The binder covered a patch of the chemotaxis protein CheX, from Gammaproteobacteria, made up of a helix, neighbouring loops and a little strand. This surface was rich in arginine, with a nonpolar area around a methionine.

Target sequence: MDENDIQILIDGTVHYFRSTVGQSTEVGAPYLVEDREPVVSDFTGIIAISGVYTGCVYFTAPRAMLRHILMVNGETRADAEFMADVVGEVANTISGNARRHFGSEFEISVPEVFEGRAKDGQLQLAERSFVIPIAWRQYRASLVVSLID

Starting binder: NLILLNPLGLYMLVMVYADIVFDEGEIKDRDEVKEGSIEFAKQEGYEVDEKMLDKLLDYLAFLFEKNGILDIEEYDKNQGKIYEESEEFAKKQ

Computed backbone of the complex, before any changes:
Amino acid sequence: MDENDIQILIDGTVHYFRSTVGQSTEVGAPYLVEDREPVVSDFTGIIAISGVYTGCVYFTAPRAMLRHILMVNGETRADAEFMADVVGEVANTISGNARRHFGSEFEISVPEVFEGRAKDGQLQLAERSFVIPIAWRQYRASLVVSLID
Amino acid sequence: NLILLNPLGLYMLVMVYADIVFDEGEIKDRDEVKEGSIEFAKQEGYEVDEKMLDKLLDYLAFLFEKNGILDIEEYDKNQGKIYEESEEFAKKQ
Repeated sequence: MDENDIQILIDGTVHYFRSTVGQSTEVGAPYLVEDREPVVSDFTGIIAISGVYTGCVYFTAPRAMLRHILMVNGETRADAEFMADVVGEVANTISGNARRHFGSEFEISVPEVFEGRAKDGQLQLAERSFVIPIAWRQYRASLVVSLID
Repeated sequence: NLILLNPLGLYMLVMVYADIVFDEGEIKDRDEVKEGSIEFAKQEGYEVDEKMLDKLLDYLAFLFEKNGILDIEEYDKNQGKIYEESEEFAKKQ
């Protein structure tokens, strides 16, 4: 996967946050994790990709961040179901952006969401993954690209 | 100019602040949590009704004691229940 493909995934994620919580969202420098190291926070939204690339792309965030997003958006509910919906919407946005850019050469799954530790098979990680830090207020979330060609 | 939070907005703000405190692994007494919540609200552009905040904090403390929540691990296991019960309480205020 080249830098342009990664940038498109980053741009989609940043666009979601800027449209949702405003201009205070910052993107950190991407870094690699090796040995199939999972980067997982409190809630994770994931899409599986197959075709020219195979693996997954996911967004993972702490509970405090997600509840705060719900609060500033005027939601009256911020339980686990609603926090999971936030990461699911991020995954939906990433999926839609990936479909537009990469076209029909990929199969992209319906987003899945989970809380806490991934169960067996939920994260099919490549040997190395790119991690893109996403910061909003004091919170740090991660966009993780775990794909092999 | 700050916006006064209604009870539902205030409980959500307190729960966000509690999440932050627990994620940082800090131990804060009720007065520290109250003062921190007021400061956090101010940073977010809100003003709080201190009488309502006291009611919500007393209820939250009751829920923590009732559920035996002594550390971050127990908070994580119970936070959904705590949130649901706190929301119900706030709706009645």

All structures and binding effects described here were computed, not measured in a laboratory.

In the starting model, the binder's first helix laid Met12, Val16 and Ile20 against the target and paired Asp19 with target Arg67. Its second and fourth helices added further contacts. Each round made one or two changes to the running best, at first the starting binder, and only improvements were carried forward.

Round 1 tried L13M+Q79L. Binder Leu13 had grazed target Met71, while binder Gln79 had rested on target Arg63 and hydrogen-bonded to Arg67. In this binder, the pair greatly reduced predicted binding. No reliable bound arrangement emerged. Leucine cannot make glutamine's hydrogen bond, though either change could have been responsible.

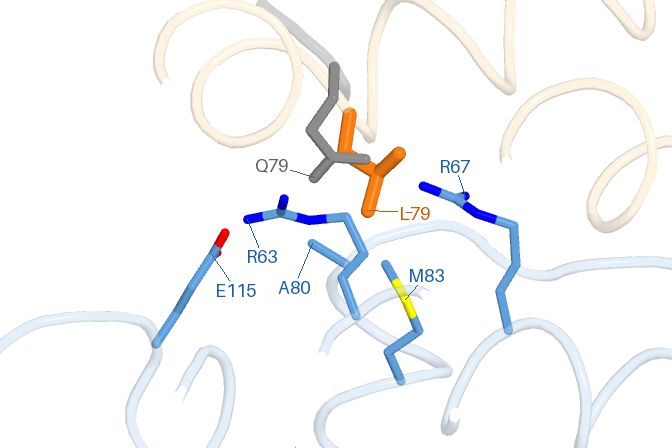
Q79L near target Arg63 and Arg67, with the old side chain gray, the new one orange and target residues blue. Each close-up shows one of several predicted models, with close polar atoms joined by dashes; the text goes by what most predictions agree on, which may be fewer bonds.

Round 2 tried Y11F, where the binder's tyrosine had only brushed target Thr76. As modelled, the change appeared to impair binding severely. The binder could not be placed with confidence. Only a hydroxyl had been removed, suggesting a role for that group that the contacts did not reveal.

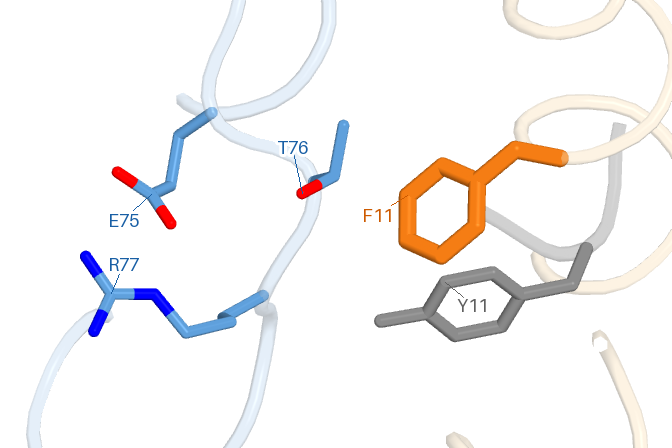
Y11F beside target Glu75, Thr76 and Arg77.

Round 3 made I3K, at a binder loop residue with no lasting target contact. The change rendered the binder far less sticky in the prediction. Its placement became uncertain, which the contacts did not explain. The isoleucine may have supported the binder's own fold.

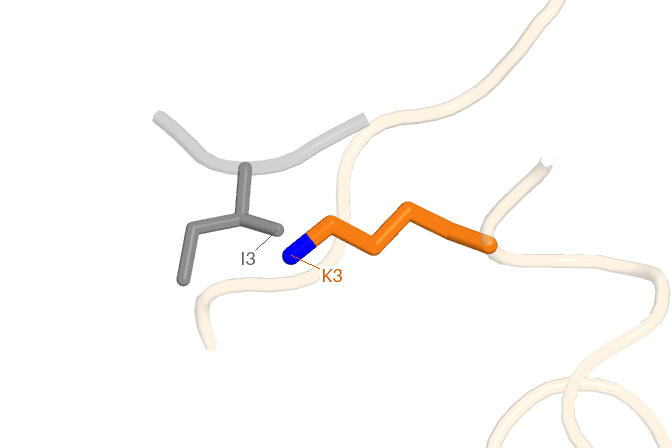
I3K, with no target residue near enough to draw.

Round 4 tested D19E. Binder Asp19 had lain against target Arg63 and Ala64 and formed a salt bridge with Arg67. With D19E included, the binder was expected to underperform the running best. Glutamate kept those contacts and also leaned on target Arg67, so the shorter acid probably fitted the space better.

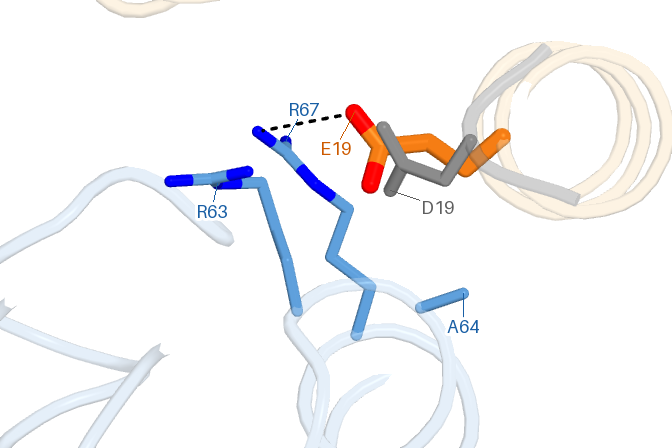
D19E with target Arg63, Ala64 and Arg67.

Round 5 combined Y11R+Q79R. Binder Tyr11 had skimmed target Thr76, and binder Gln79 had engaged target Arg63 and Arg67. Under this variant, the computed interaction was strongly disfavoured. No dependable complex formed, perhaps because the added positive charges faced an arginine-rich surface, although losing the tyrosine might have sufficed.

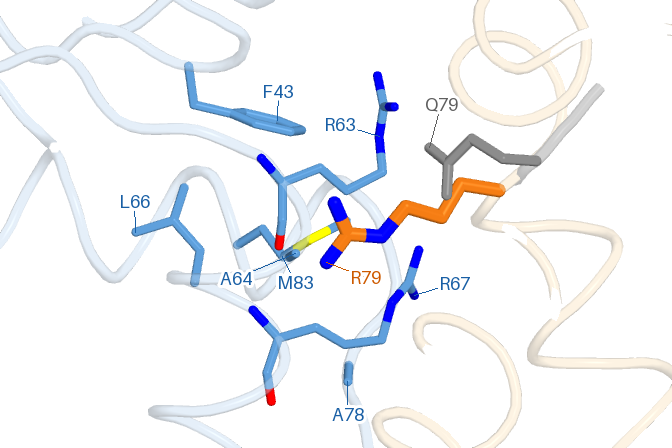
Q79R near target Arg63, Ala64 and Arg67.

Round 6 brought M15P+F40L. Binder Met15 had lightly touched target Arg67, and binder Phe40 had rested against target His68. Together the changes sharply reduced predicted binding. The model found no convincing placement. Proline tends to break helices and leucine lacks an aromatic face, so both were plausible causes.

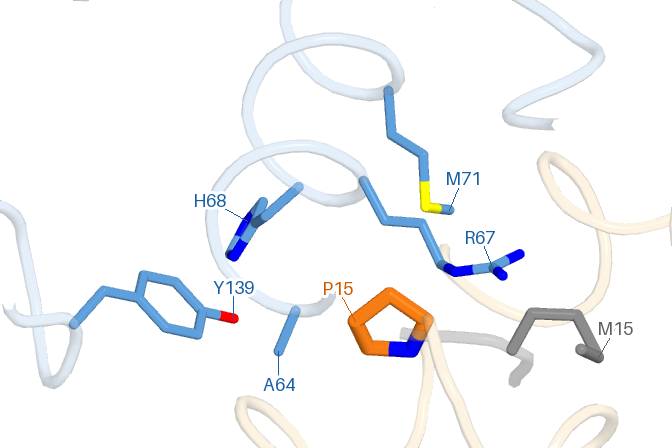
M15P near target Arg67, His68 and Met71.

Round 7 tried F40W alone, enlarging the binder ring that had met target His68. When modelled, it appeared to impair binding greatly. The bound position was unresolved, possibly because tryptophan was too bulky for the site.

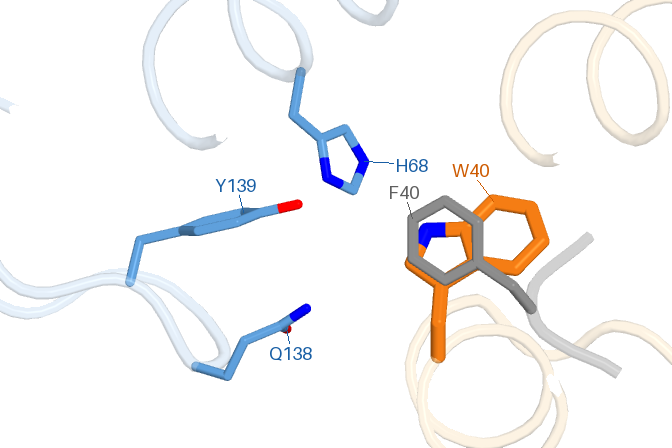
F40W with target His68, Gln138 and Tyr139.

Round 8 paired D23W+F40A. Binder Asp23 had sat near the like charge of target Asp42, and binder Phe40 against target His68. The pair left the modelled binder much less sticky. No trustworthy complex appeared. Any relief of repulsion was presumably outweighed by tryptophan's bulk or the loss of the phenyl ring.

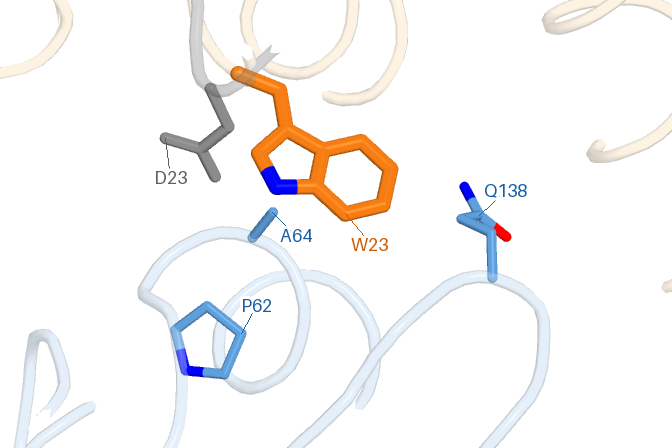
D23W near target Pro62, Ala64 and Gln138.

Round 9 tested M15G+E44M. Binder Met15 had grazed target Arg67, while binder Glu44 had hydrogen-bonded to target His68 and formed a salt bridge with Arg137. With both changes, the binder was predicted to fall far behind the running best. It had no assured placement. Glycine may have loosened the helix, and methionine could not supply glutamate's charge.

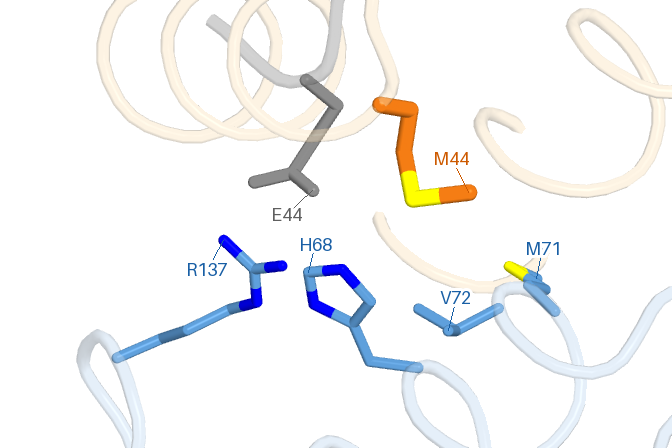
E44M with target His68, Met71 and Arg137.

Round 10 made Q43E+D76E. Binder Gln43 had lacked a regular target partner, and binder Asp76 had formed a salt bridge with target Arg63. Under this variant, the predicted interaction was essentially unaffected, and the pair was not kept. Neither new glutamate held a contact, and binder Glu87 lost its bridge to target Arg77, while binder Asp19 gained packing against target Arg67. Either the lost bridges mattered little or that packing compensated.

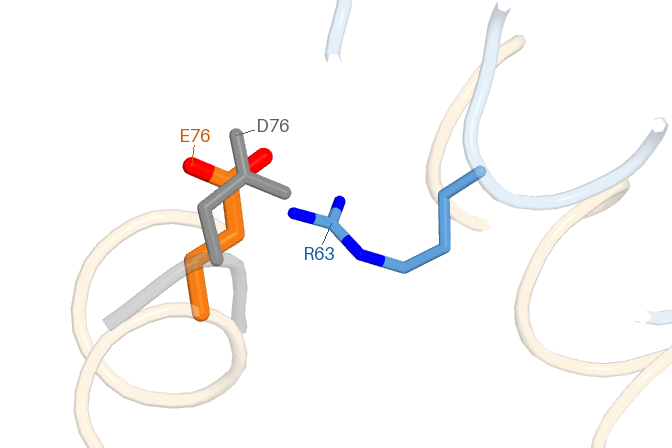
D76E beside target Arg63.

Round 11 tried A61S+Y83N. Binder Ala61, in the third helix, had made no lasting target contact. Binder Tyr83 had covered target Arg77, Ala78 and Asp79, hydrogen-bonding to the Ala78 backbone. In this binder, the pair boosted predicted binding and was carried forward. Binder Asn83 only brushed target Arg67, Ala78 and Asp79, and the bridge from binder Glu87 to target Arg77 disappeared. These thinner contacts did not explain the gain, and neither change could be credited alone.

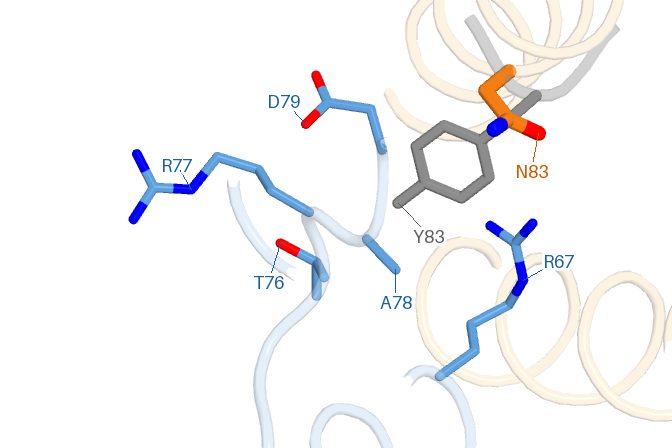
Y83N with target Arg67, Arg77, Ala78 and Asp79.

Round 12 applied Y11N to the new running best, in which binder Tyr11 had no consistent target contact. The modelled change appeared to impair binding severely. No credible complex emerged. Every replacement of this tyrosine had fared badly, suggesting that it helped shape the binder itself.

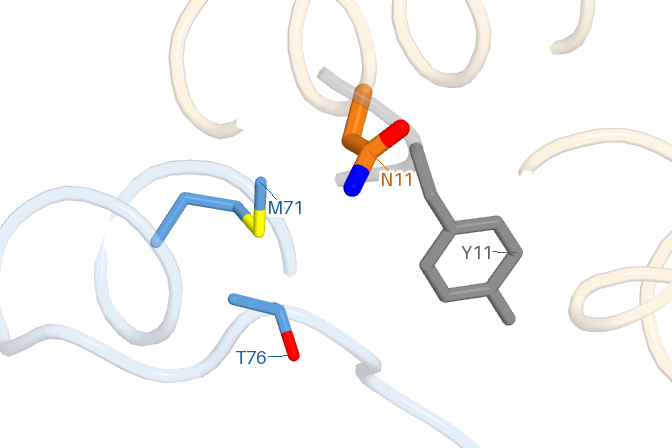
Y11N near target Met71 and Thr76.

Round 13 made K28F, at a binder loop position without a stable target contact. The change rendered the binder stickier in the prediction and joined the running best. The phenylalanine found no target partner either, but binder Asn83 gained a hydrogen bond to target Arg67, and binder Asp76 came near the like-charged target Asp42. The benefit was probably indirect, perhaps through a shift in how the helices sat.

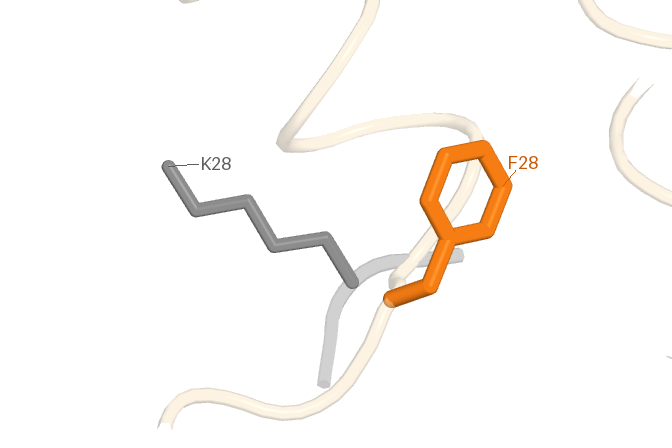
K28F, with no target residue within drawing range.

Round 14 combined L13M+N83H. Binder Leu13 now rested on target Met71, while binder Asn83 hydrogen-bonded to target Arg67 and lay against Asp79. With this pair included, the binder was expected to trail the running best by a wide margin. The methionine only grazed target Met71, and the histidine kept the hydrogen bond but packed against target Arg67 instead of Asp79. Looser nonpolar packing may have contributed, although L13M was never tested alone.

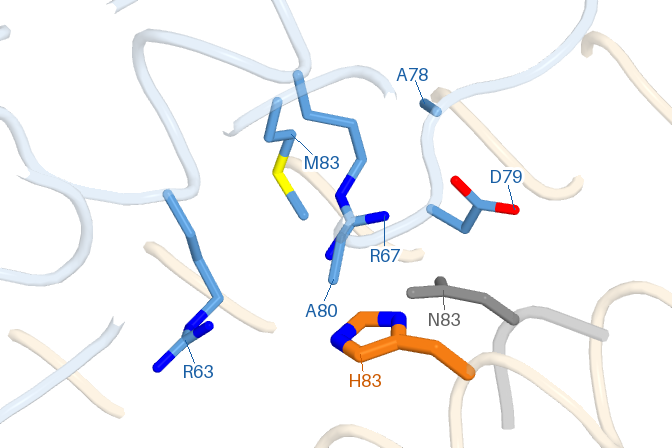
N83H with target Arg67, Ala78 and Asp79.

Round 15 tested M15I+E87D. Binder Met15 had lain along target Arg67, and binder Glu87 had skimmed target Thr76 and Arg77. Under this variant, the computed interaction was heavily disfavoured. Yet isoleucine kept the contact, aspartate bridged to target Arg77, and packing on target Met71 and Arg77 grew elsewhere, though binder Glu44 stopped packing against target His68. The contacts gave no clear explanation, but the branched isoleucine may have suited the helix poorly.

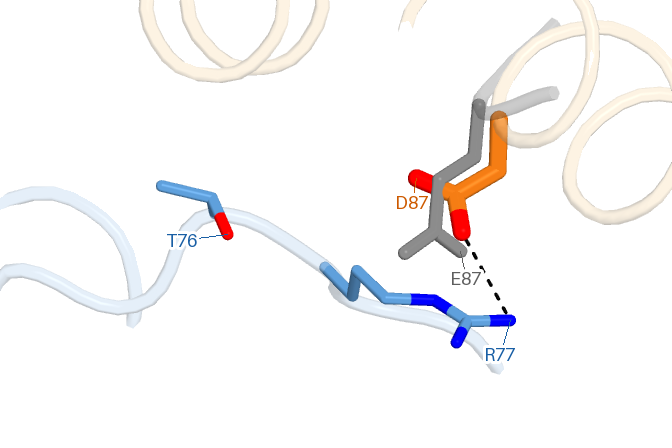
E87D beside target Thr76 and Arg77.

Round 16 tried M12K+Q79R. Binder Met12 had nestled among target Leu70, Met71, Thr76 and Ala78, and binder Gln79 had engaged target Arg63 and Arg67. Here the pair drastically reduced predicted binding. The binder could not be reliably positioned. Charge in a largely nonpolar site and an arginine facing arginines were both likely liabilities.

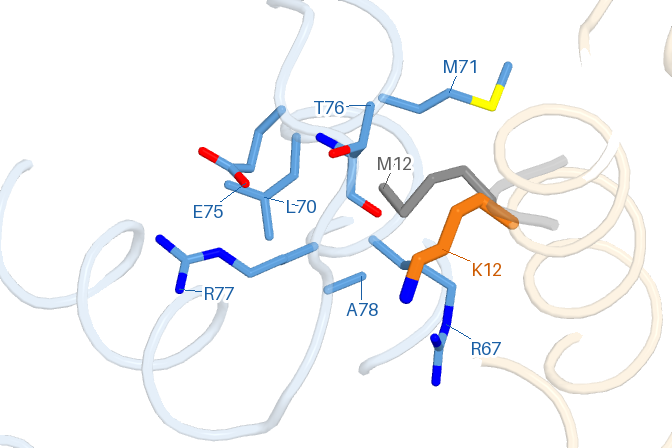
M12K among target Leu70, Met71, Thr76 and Ala78.

Round 17 made L56F+I72K, in the binder's third and fourth helices, where neither old residue had held a target contact. When modelled, the pair appeared to enhance binding, and it was kept. Binder Lys72 formed a salt bridge with target Asp42, binder Phe56 had no steady partner, and binder Glu44 gained packing against target Arg137. The lysine plausibly eased a cluster of negative charges, though its effect was not isolated.

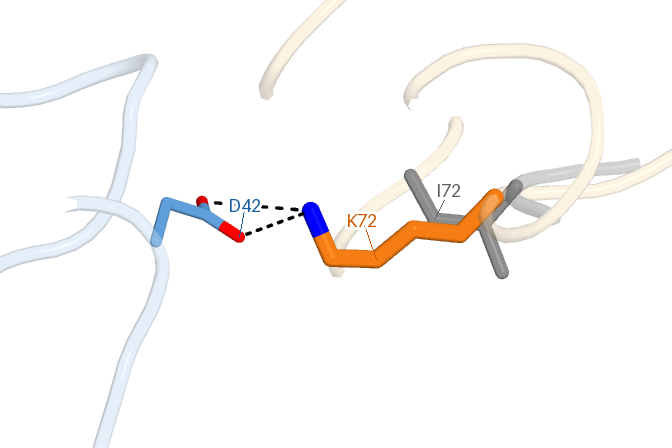
I72K beside target Asp42.

The overall best design came from round 17. It carried K28F+L56F+A61S+I72K+Y83N and was predicted to bind far better than the start.

Final binder: NLILLNPLGLYMLVMVYADIVFDEGEIFDRDEVKEGSIEFAKQEGYEVDEKMLDKFLDYLSFLFEKNGILDKEEYDKNQGKINEESEEFAKKQ

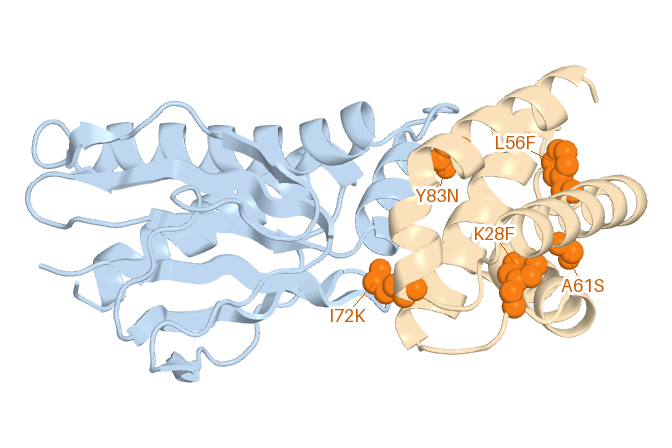
The whole final complex, with the target pale blue, the binder pale orange and side chains that differ from the start as orange spheres.

For this target, the predictions favoured a nonpolar face on the binder's first helix: Met12 among target Leu70, Met71, Thr76 and Ala78, Met15 and Val16 along target Arg67, and Ile20 on target Tyr139. Binder Phe40 supplied a ring of suitable size for target His68.

Around that face, they favoured complementary polar groups. Binder Asp19, better short than long, paired with target Arg67, which also hydrogen-bonded to the neutral amides of binder Gln79 and Asn83. Binder Glu44 met target His68 and Arg137, and binder Lys72 met target Asp42, while the bridge from binder Asp76 to target Arg63 seemed dispensable. Binder Ile3, Tyr11 and Phe28 were preferred despite little or no target contact.

The predictions argued against tryptophan at binder position 40. From paired changes only, they also argued against positive charge at binder positions 12 and 79, poor helix formers at 15, smaller side chains at 40 and loss of the acid at 44.